# A nanobody against DNA topoisomerase

The target was DNA topoisomerase (ATP-hydrolyzing).

Target sequence: MIQLFVAHRHEVLIRKTKYELQQAEKRAHILEGLIIALNNLDAVIELIRGSRTPEDARNGLINNFNLSEIQAKAILDLRLQKLTGLEMDKN

Starting nanobody, numbered sequentially along the chain: QVQLQESGGGLEQPGGSLRLSCATSGVTGDIEAMGWYRQAPGKQRELVATFVSDGRPLYADFVEGRFTISRDNAKNTVYLQMNGLRPEDTAVYYCHALLFDEEHEDYDLYWGQGTQVTVSS

In silico complex, binder last:
Amino acid sequence: MIQLFVAHRHEVLIRKTKYELQQAEKRAHILEGLIIALNNLDAVIELIRGSRTPEDARNGLINNFNLSEIQAKAILDLRLQKLTGLEMDKN
Amino acid sequence: QVQLQESGGGLEQPGGSLRLSCATSGVTGDIEAMGWYRQAPGKQRELVATFVSDGRPLYADFVEGRFTISRDNAKNTVYLQMNGLRPEDTAVYYCHALLFDEEHEDYDLYWGQGTQVTVSS
């Protein structure tokens, strides 16, 4: 009985840890895509502005910058915040 | 609200040094990346250096080992030590920060007013 209780606690901890790792890996993957966009910022902005549809912009980001779909989505959802002397529309 | 304040720009001679600072305030989430862009008149913005959340710095190729980015975690401040300055380094230098917005589950990119760096020819 005691060994089953300890084994159950270990399994619950292992599942929680796997979930947290998967979320961290997903977030790191998205961040890598955002860093690619930061490194090519004006080119990314020009591509988005030159696209006729959101689908065309997404596909352009994927193809021209070797991004995944979730990375391209995060870039399209990226908000350029207004600070002193800068103002940009939301994508 | 989030504010980024750059300082440390100025006039320098070729081969000289400057140290730029960027302090943040009003941050309510994690800073995922923080660093520096530059823009010379009539040119596109270009990334100079950035820290990502894993602590590893990224540098543009033109830096060629002359600049070092660092941070003071206790102050939410990032620095750019600029050595071996060249006339080509003349530009406005903007601090930037990439933040995760927990409310919308999206990322926001902020940058400040900029600080002028001028290297005489």

All structures and binding effects described here were predicted by computation, and none was measured.

## CDR3 around target R79

The first step was D108S in the nanobody's CDR3, where the aspartate lay against target R79 and Q81 and formed a salt bridge with R79. Predicted binding was improved, and this became the current lead. The serine hydrogen-bonded to R79, while binder D106 picked up a salt bridge to it and binder L109 reached target L41. A small, neutral residue may have let this acidic loop settle more comfortably.

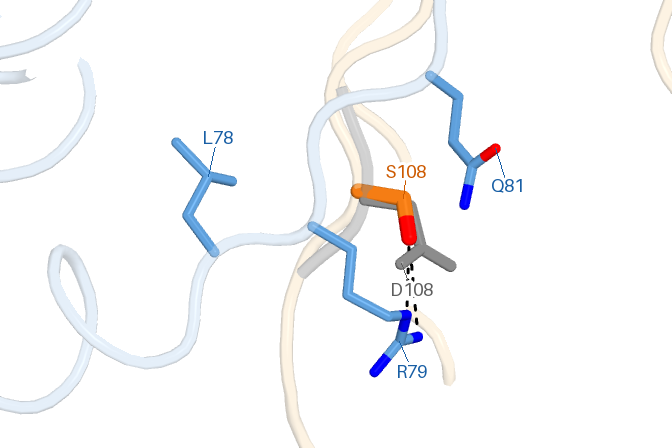
D108S beside target L78, R79 and Q81, with the old side chain gray, the new one orange and target residues blue. Each close-up shows one of several predicted models, with close polar atoms joined by dashes; the text follows the consensus of the predictions, so the two can differ.

D106S then removed the acid newly paired with target R79. The mutation was predicted to be neutral and was not kept. The serine only grazed target D77 and R79, and binder S108 lost its hydrogen bond, so both links seemed dispensable.

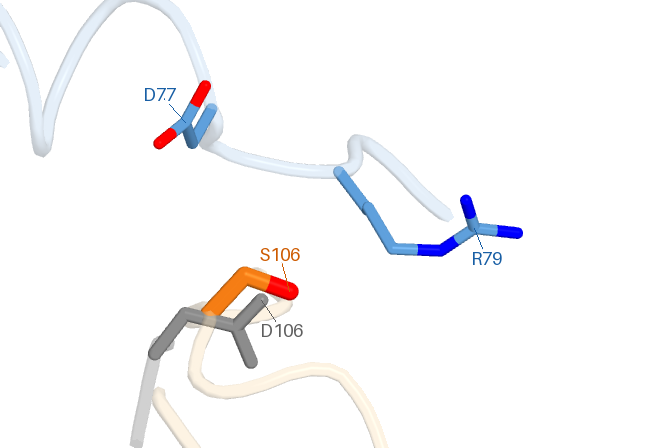
D106S near target D77 and R79.

Binder D101 also formed a salt bridge with target R79, and D101N replaced it with an amide. Predicted binding was unchanged, leaving the lead in place. The asparagine hardly met R79. Exposed ion pairs often yield little once the cost of shedding water is paid, which may have applied here.

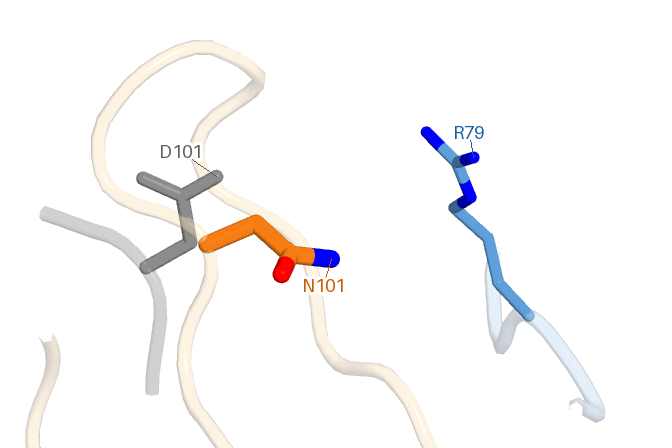
D101N near target R79.

## CDR3 and the helix from target R27 to L34

Y107W enlarged a binder residue that rested on target I30 and L34 and shared a backbone hydrogen bond with R79. It outperformed the current lead in silico and replaced it. The tryptophan kept those interactions and extended to target R27 and L31. Binder D30 also paired with R27 and binder L109 reached target L78, although side-chain links to R79 lapsed. The broader ring probably covered more of the helix's nonpolar face.

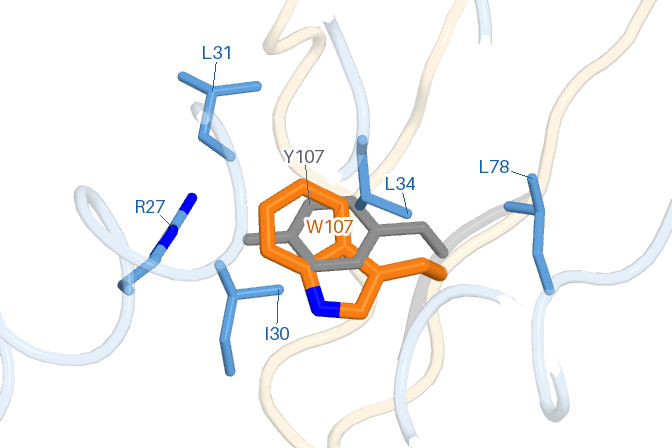
Y107W among target R27, I30, L31, L34 and L78.

F100Y added a hydroxyl to the binder ring lying against target R27. The design was predicted to bind about as well and was set aside. Tyrosine made the same contact, suggesting that the hydroxyl added little.

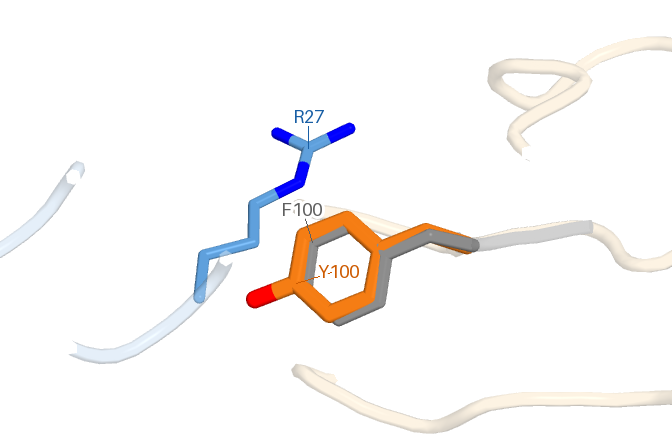
F100Y against target R27.

Next came L99I, at a binder position without a persistent target contact. Its predicted effect was neutral, and the lead stood. Isoleucine found no partner either, consistent with a position outside the interface.

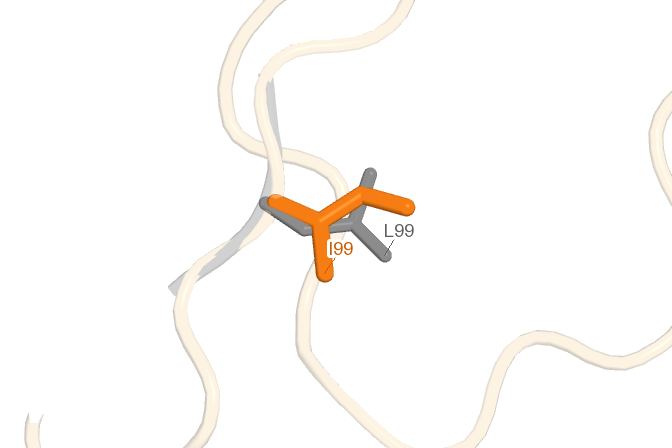
L99I, with no target residue close enough to draw.

## The leucine cluster and target I35

L109W altered a binder residue nestled among target L38, L41, L78 and L80, with backbone hydrogen bonds to R79 and Q81. Predicted binding was sharply reduced, and the mutation was dropped. Tryptophan lost L80 and the bond to Q81, while binder R45 let go of target D42. The ring was probably too bulky to fit without disturbing the neighboring strand pairing.

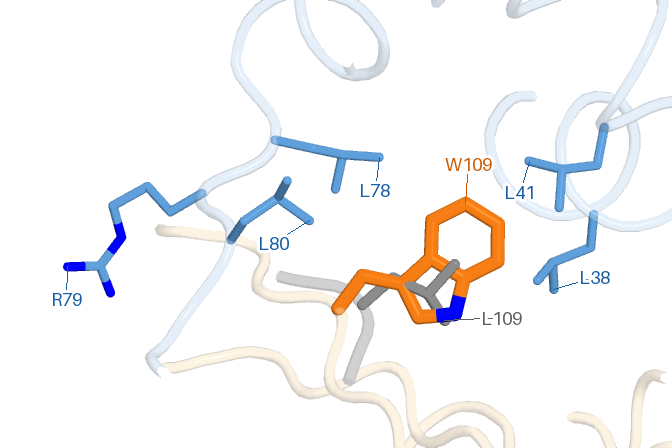
L109W among target L38, L41, L78, R79 and L80.

In CDR2, L58F replaced a leucine that only brushed target I35. Predicted binding stayed level, so the lead was retained. Phenylalanine made fuller contact with I35 and binder T50 hydrogen-bonded to target N39, but binder Q44 and R45 loosened their hold on target D42. Gains and losses may have cancelled.

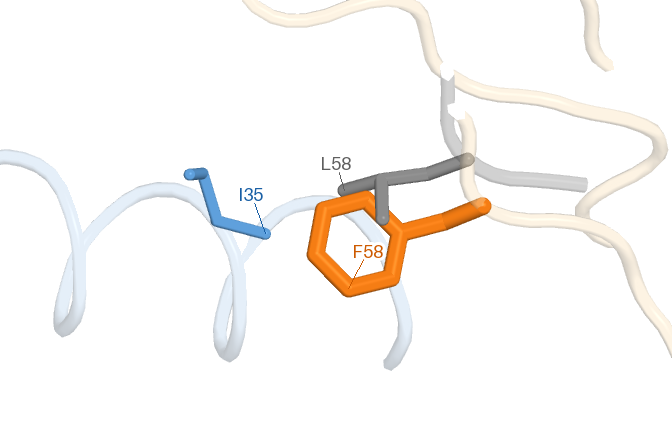
L58F beside target I35.

The following step combined V52Y, H96V and L109W. Binder V52 had touched target L31 and I35, H96 had skimmed L38, and L109 had filled the leucine cluster. The combination badly underperformed in silico and was discarded. No reliable binding arrangement emerged, so new contacts could not be read. L109W had been damaging alone, and the effects of the other mutations remained unknown.

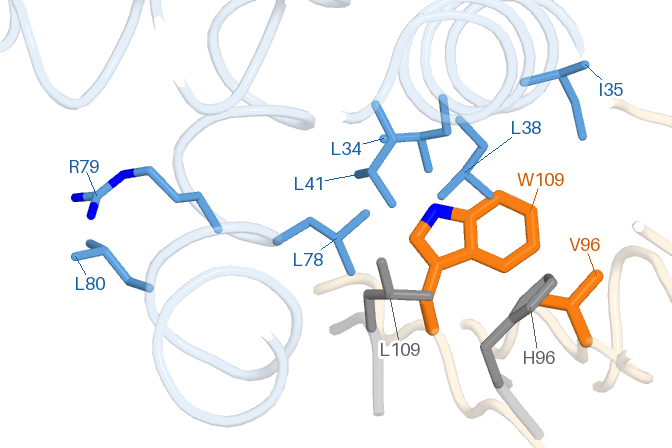
L109W and H96V with target L34, I35, L38, L41, L78, R79 and L80.

## The target strand and the R27 patch

S108D restored the original aspartate where the binder's serine now sat loosely beside target L78, R79 and Q81. It was predicted to be strongly deleterious, and serine stayed. The aspartate touched R79 and hydrogen-bonded to Q81, but binder W111 lost its backbone bond to Q81, and binder L109 left target L41. As in the first step, aspartate seemed to make local contacts at its neighbors' expense.

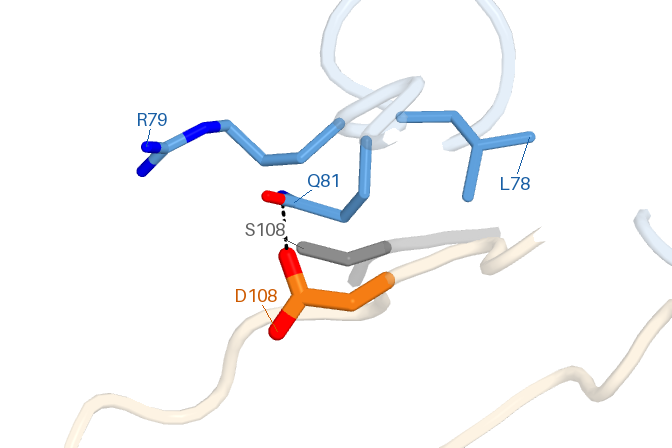
S108D beside target L78, R79 and Q81.

In CDR1, E32D shortened an acid that paired with target R27 and leaned on L31. There was no appreciable change in predicted binding, and the lead remained. Aspartate preserved both interactions, so either length apparently served, despite small packing losses at binder W107 and L109.

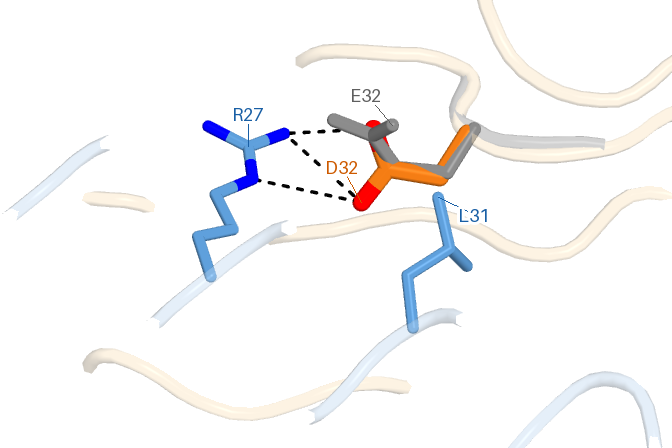
E32D beside target R27 and L31.

W107F shrank the binder ring spanning target R27, I30, L31 and L34. It was predicted to weaken binding and was not adopted. Like the original tyrosine, phenylalanine held I30, L34 and the backbone bond to R79 but missed R27 and L31. Tryptophan's advantage therefore seemed to lie in its reach.

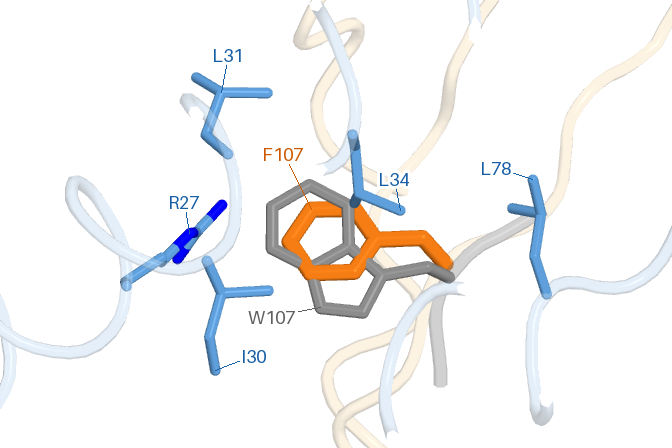
W107F among target R27, I30, L31, L34 and L78.

## The nonpolar face around target L38

L109K put a charge where the binder's leucine met target L38, L41, L78 and L80. The variant was predicted to bind far worse and was abandoned. The nanobody docked differently, with lysine touching target L41 and forming a salt bridge with D42. Burying a charge among leucines was presumably too costly.

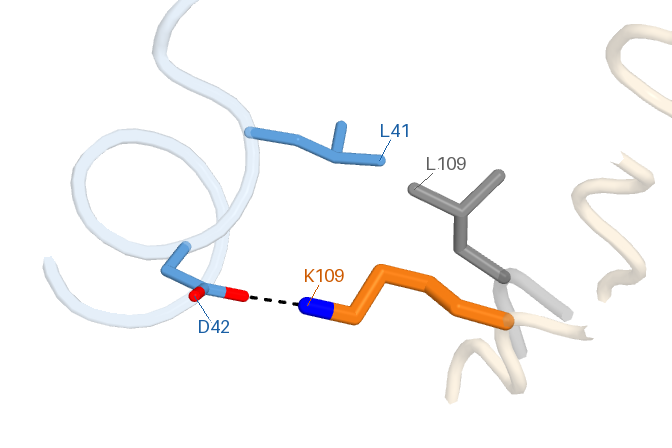
L109K with target L41 and D42, the old binder laid onto the new pose.

V52P, R56Q and L109F came together. Binder V52 had contacted target L31 and I35, R56 had paired with target E32, and L109 had occupied the cluster. Predicted binding fell steeply, and none was carried forward. Proline kept only I35, glutamine lost the salt bridge, and phenylalanine missed L41 while retaining the backbone bonds. Any of these could have contributed.

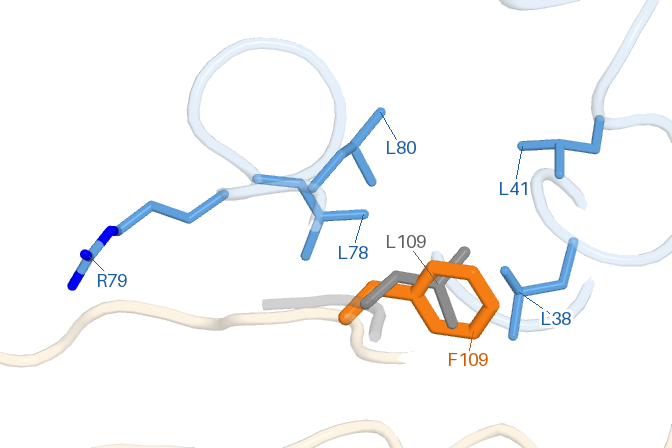
L109F among target L38, L41, L78, R79 and L80.

A33V enlarged a CDR1 residue in marginal contact with target I35. The predicted effect was severely deleterious, so alanine remained. Valine pressed against I35, and binder W111 lost contact with target Q81. These changes hardly explained so large a drop, though the branched side chain may have crowded the interface.

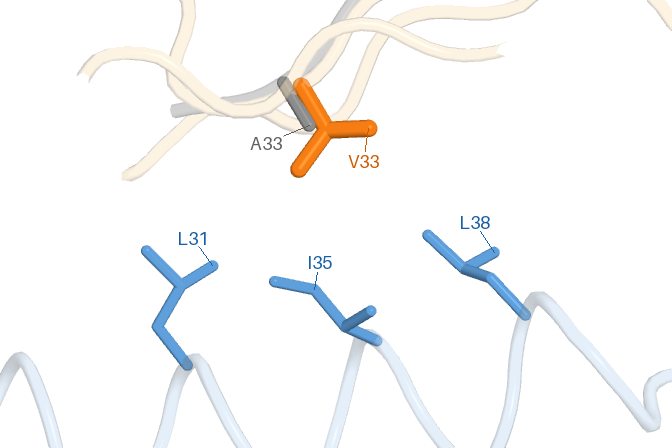
A33V near target L31, I35 and L38.

## CDR3 between target R27 and R79

Another step joined F100L, W107Y and S108D. Binder F100 had rested on target R27, W107 had spanned R27 to L34, and S108 had lightly touched the strand. This design greatly underperformed the current lead in silico and was rejected. Leucine scarcely reached R27, and tyrosine lost R27 and L31. Binder D101 and D108 regained salt bridges to target R79, while binder D106 approached the like-charged target D77. Undoing both earlier gains plausibly accounted for the decline, leaving F100L's share unresolved.

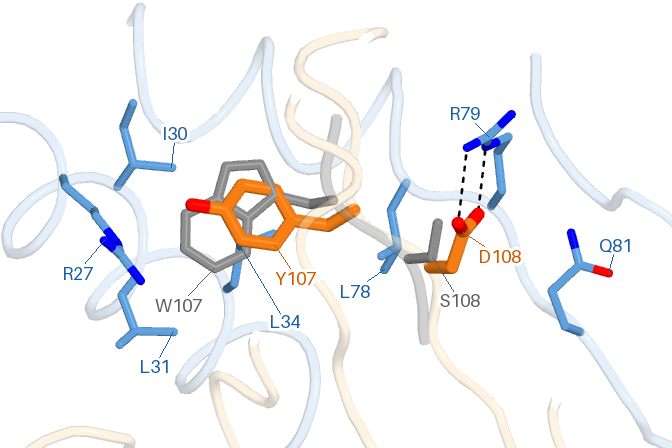
W107Y and S108D with target R27, I30, L31, L34, L78, R79 and Q81.

P57Q, F100Y and D106E were then made together. Binder P57 had no lasting target contact, F100 lay on target R27, and D106 grazed R79. The set was predicted to strengthen binding and became the current lead. Each replacement behaved much like its predecessor, and binder Y37 regained contact with target L38. That contact had also returned in neutral steps, including F100Y alone, so the gain had no clear structural explanation or single author.

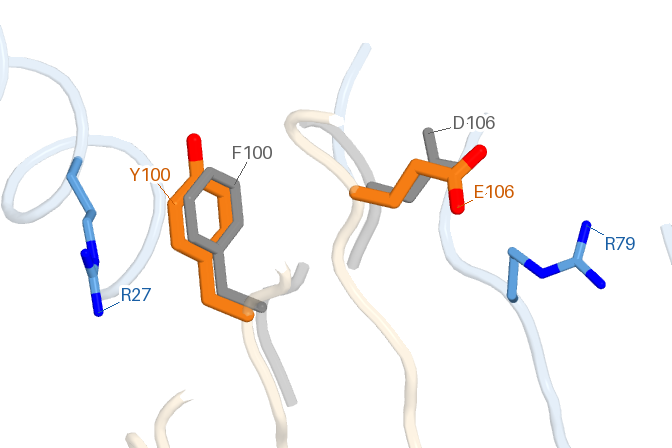
F100Y and D106E near target R27 and R79.

Y100D exchanged the binder ring against target R27 for an acid. Predicted binding was reduced, and tyrosine was kept. Aspartate made only glancing contact with R27. Binder E102 paired with the arginine instead, while binder D30, E32 and W107 lost it. An aromatic ring may have held R27 in position for those partners.

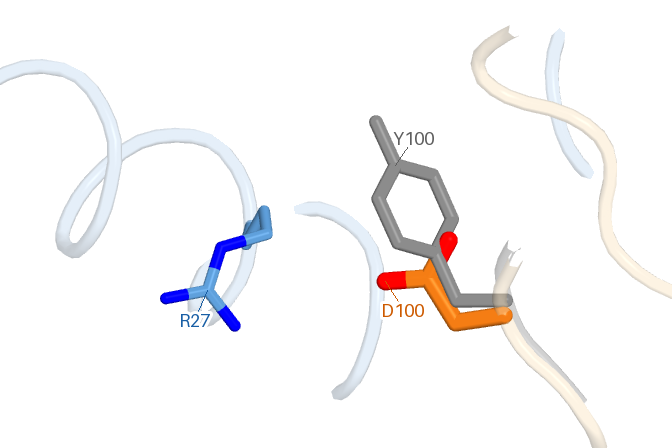
Y100D near target R27.

## The complex as a whole

The best design carried P57Q, F100Y, D106E, Y107W and D108S. It was predicted to bind far better than the starting nanobody, with moderate confidence in the modelled interface.

Final sequence: QVQLQESGGGLEQPGGSLRLSCATSGVTGDIEAMGWYRQAPGKQRELVATFVSDGRQLYADFVEGRFTISRDNAKNTVYLQMNGLRPEDTAVYYCHALLYDEEHEEWSLYWGQGTQVTVSS

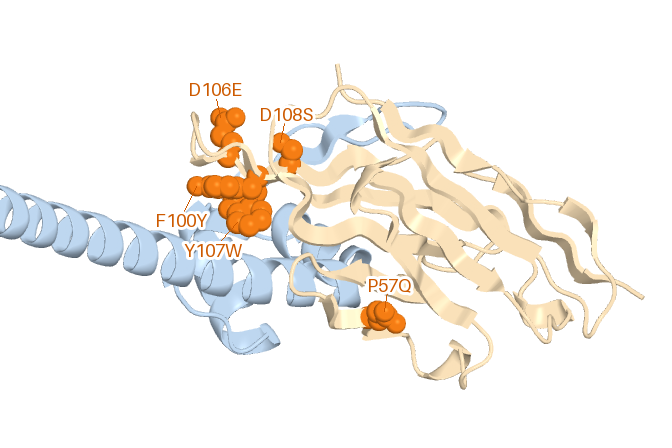
The final complex, with the target pale blue, the binder pale orange and side chains that differ from the start as orange spheres.

The predictions favored a binder that covers the target's nonpolar helical face while pairing its CDR3 backbone with target R79 and Q81. They preferred tryptophan at binder position 107 for its reach from target R27 to L34, leucine at 109 for the cluster around target L38, L78 and L80, and a small, neutral serine at 108.

Target R27 was best served in the models by an aromatic ring at binder position 100, with acids at 30 and 32. Binder Y37 and W111 against target L41, R45 paired with target D42, and V52 on target I35 completed the interface, although none was tested alone.

The predictions argued against tryptophan or lysine at binder position 109, aspartate at 100 or 108, a smaller ring at 107, and valine in place of alanine at 33. Salt bridges to target R79 appeared to count for little beside a close nonpolar fit and intact backbone pairing.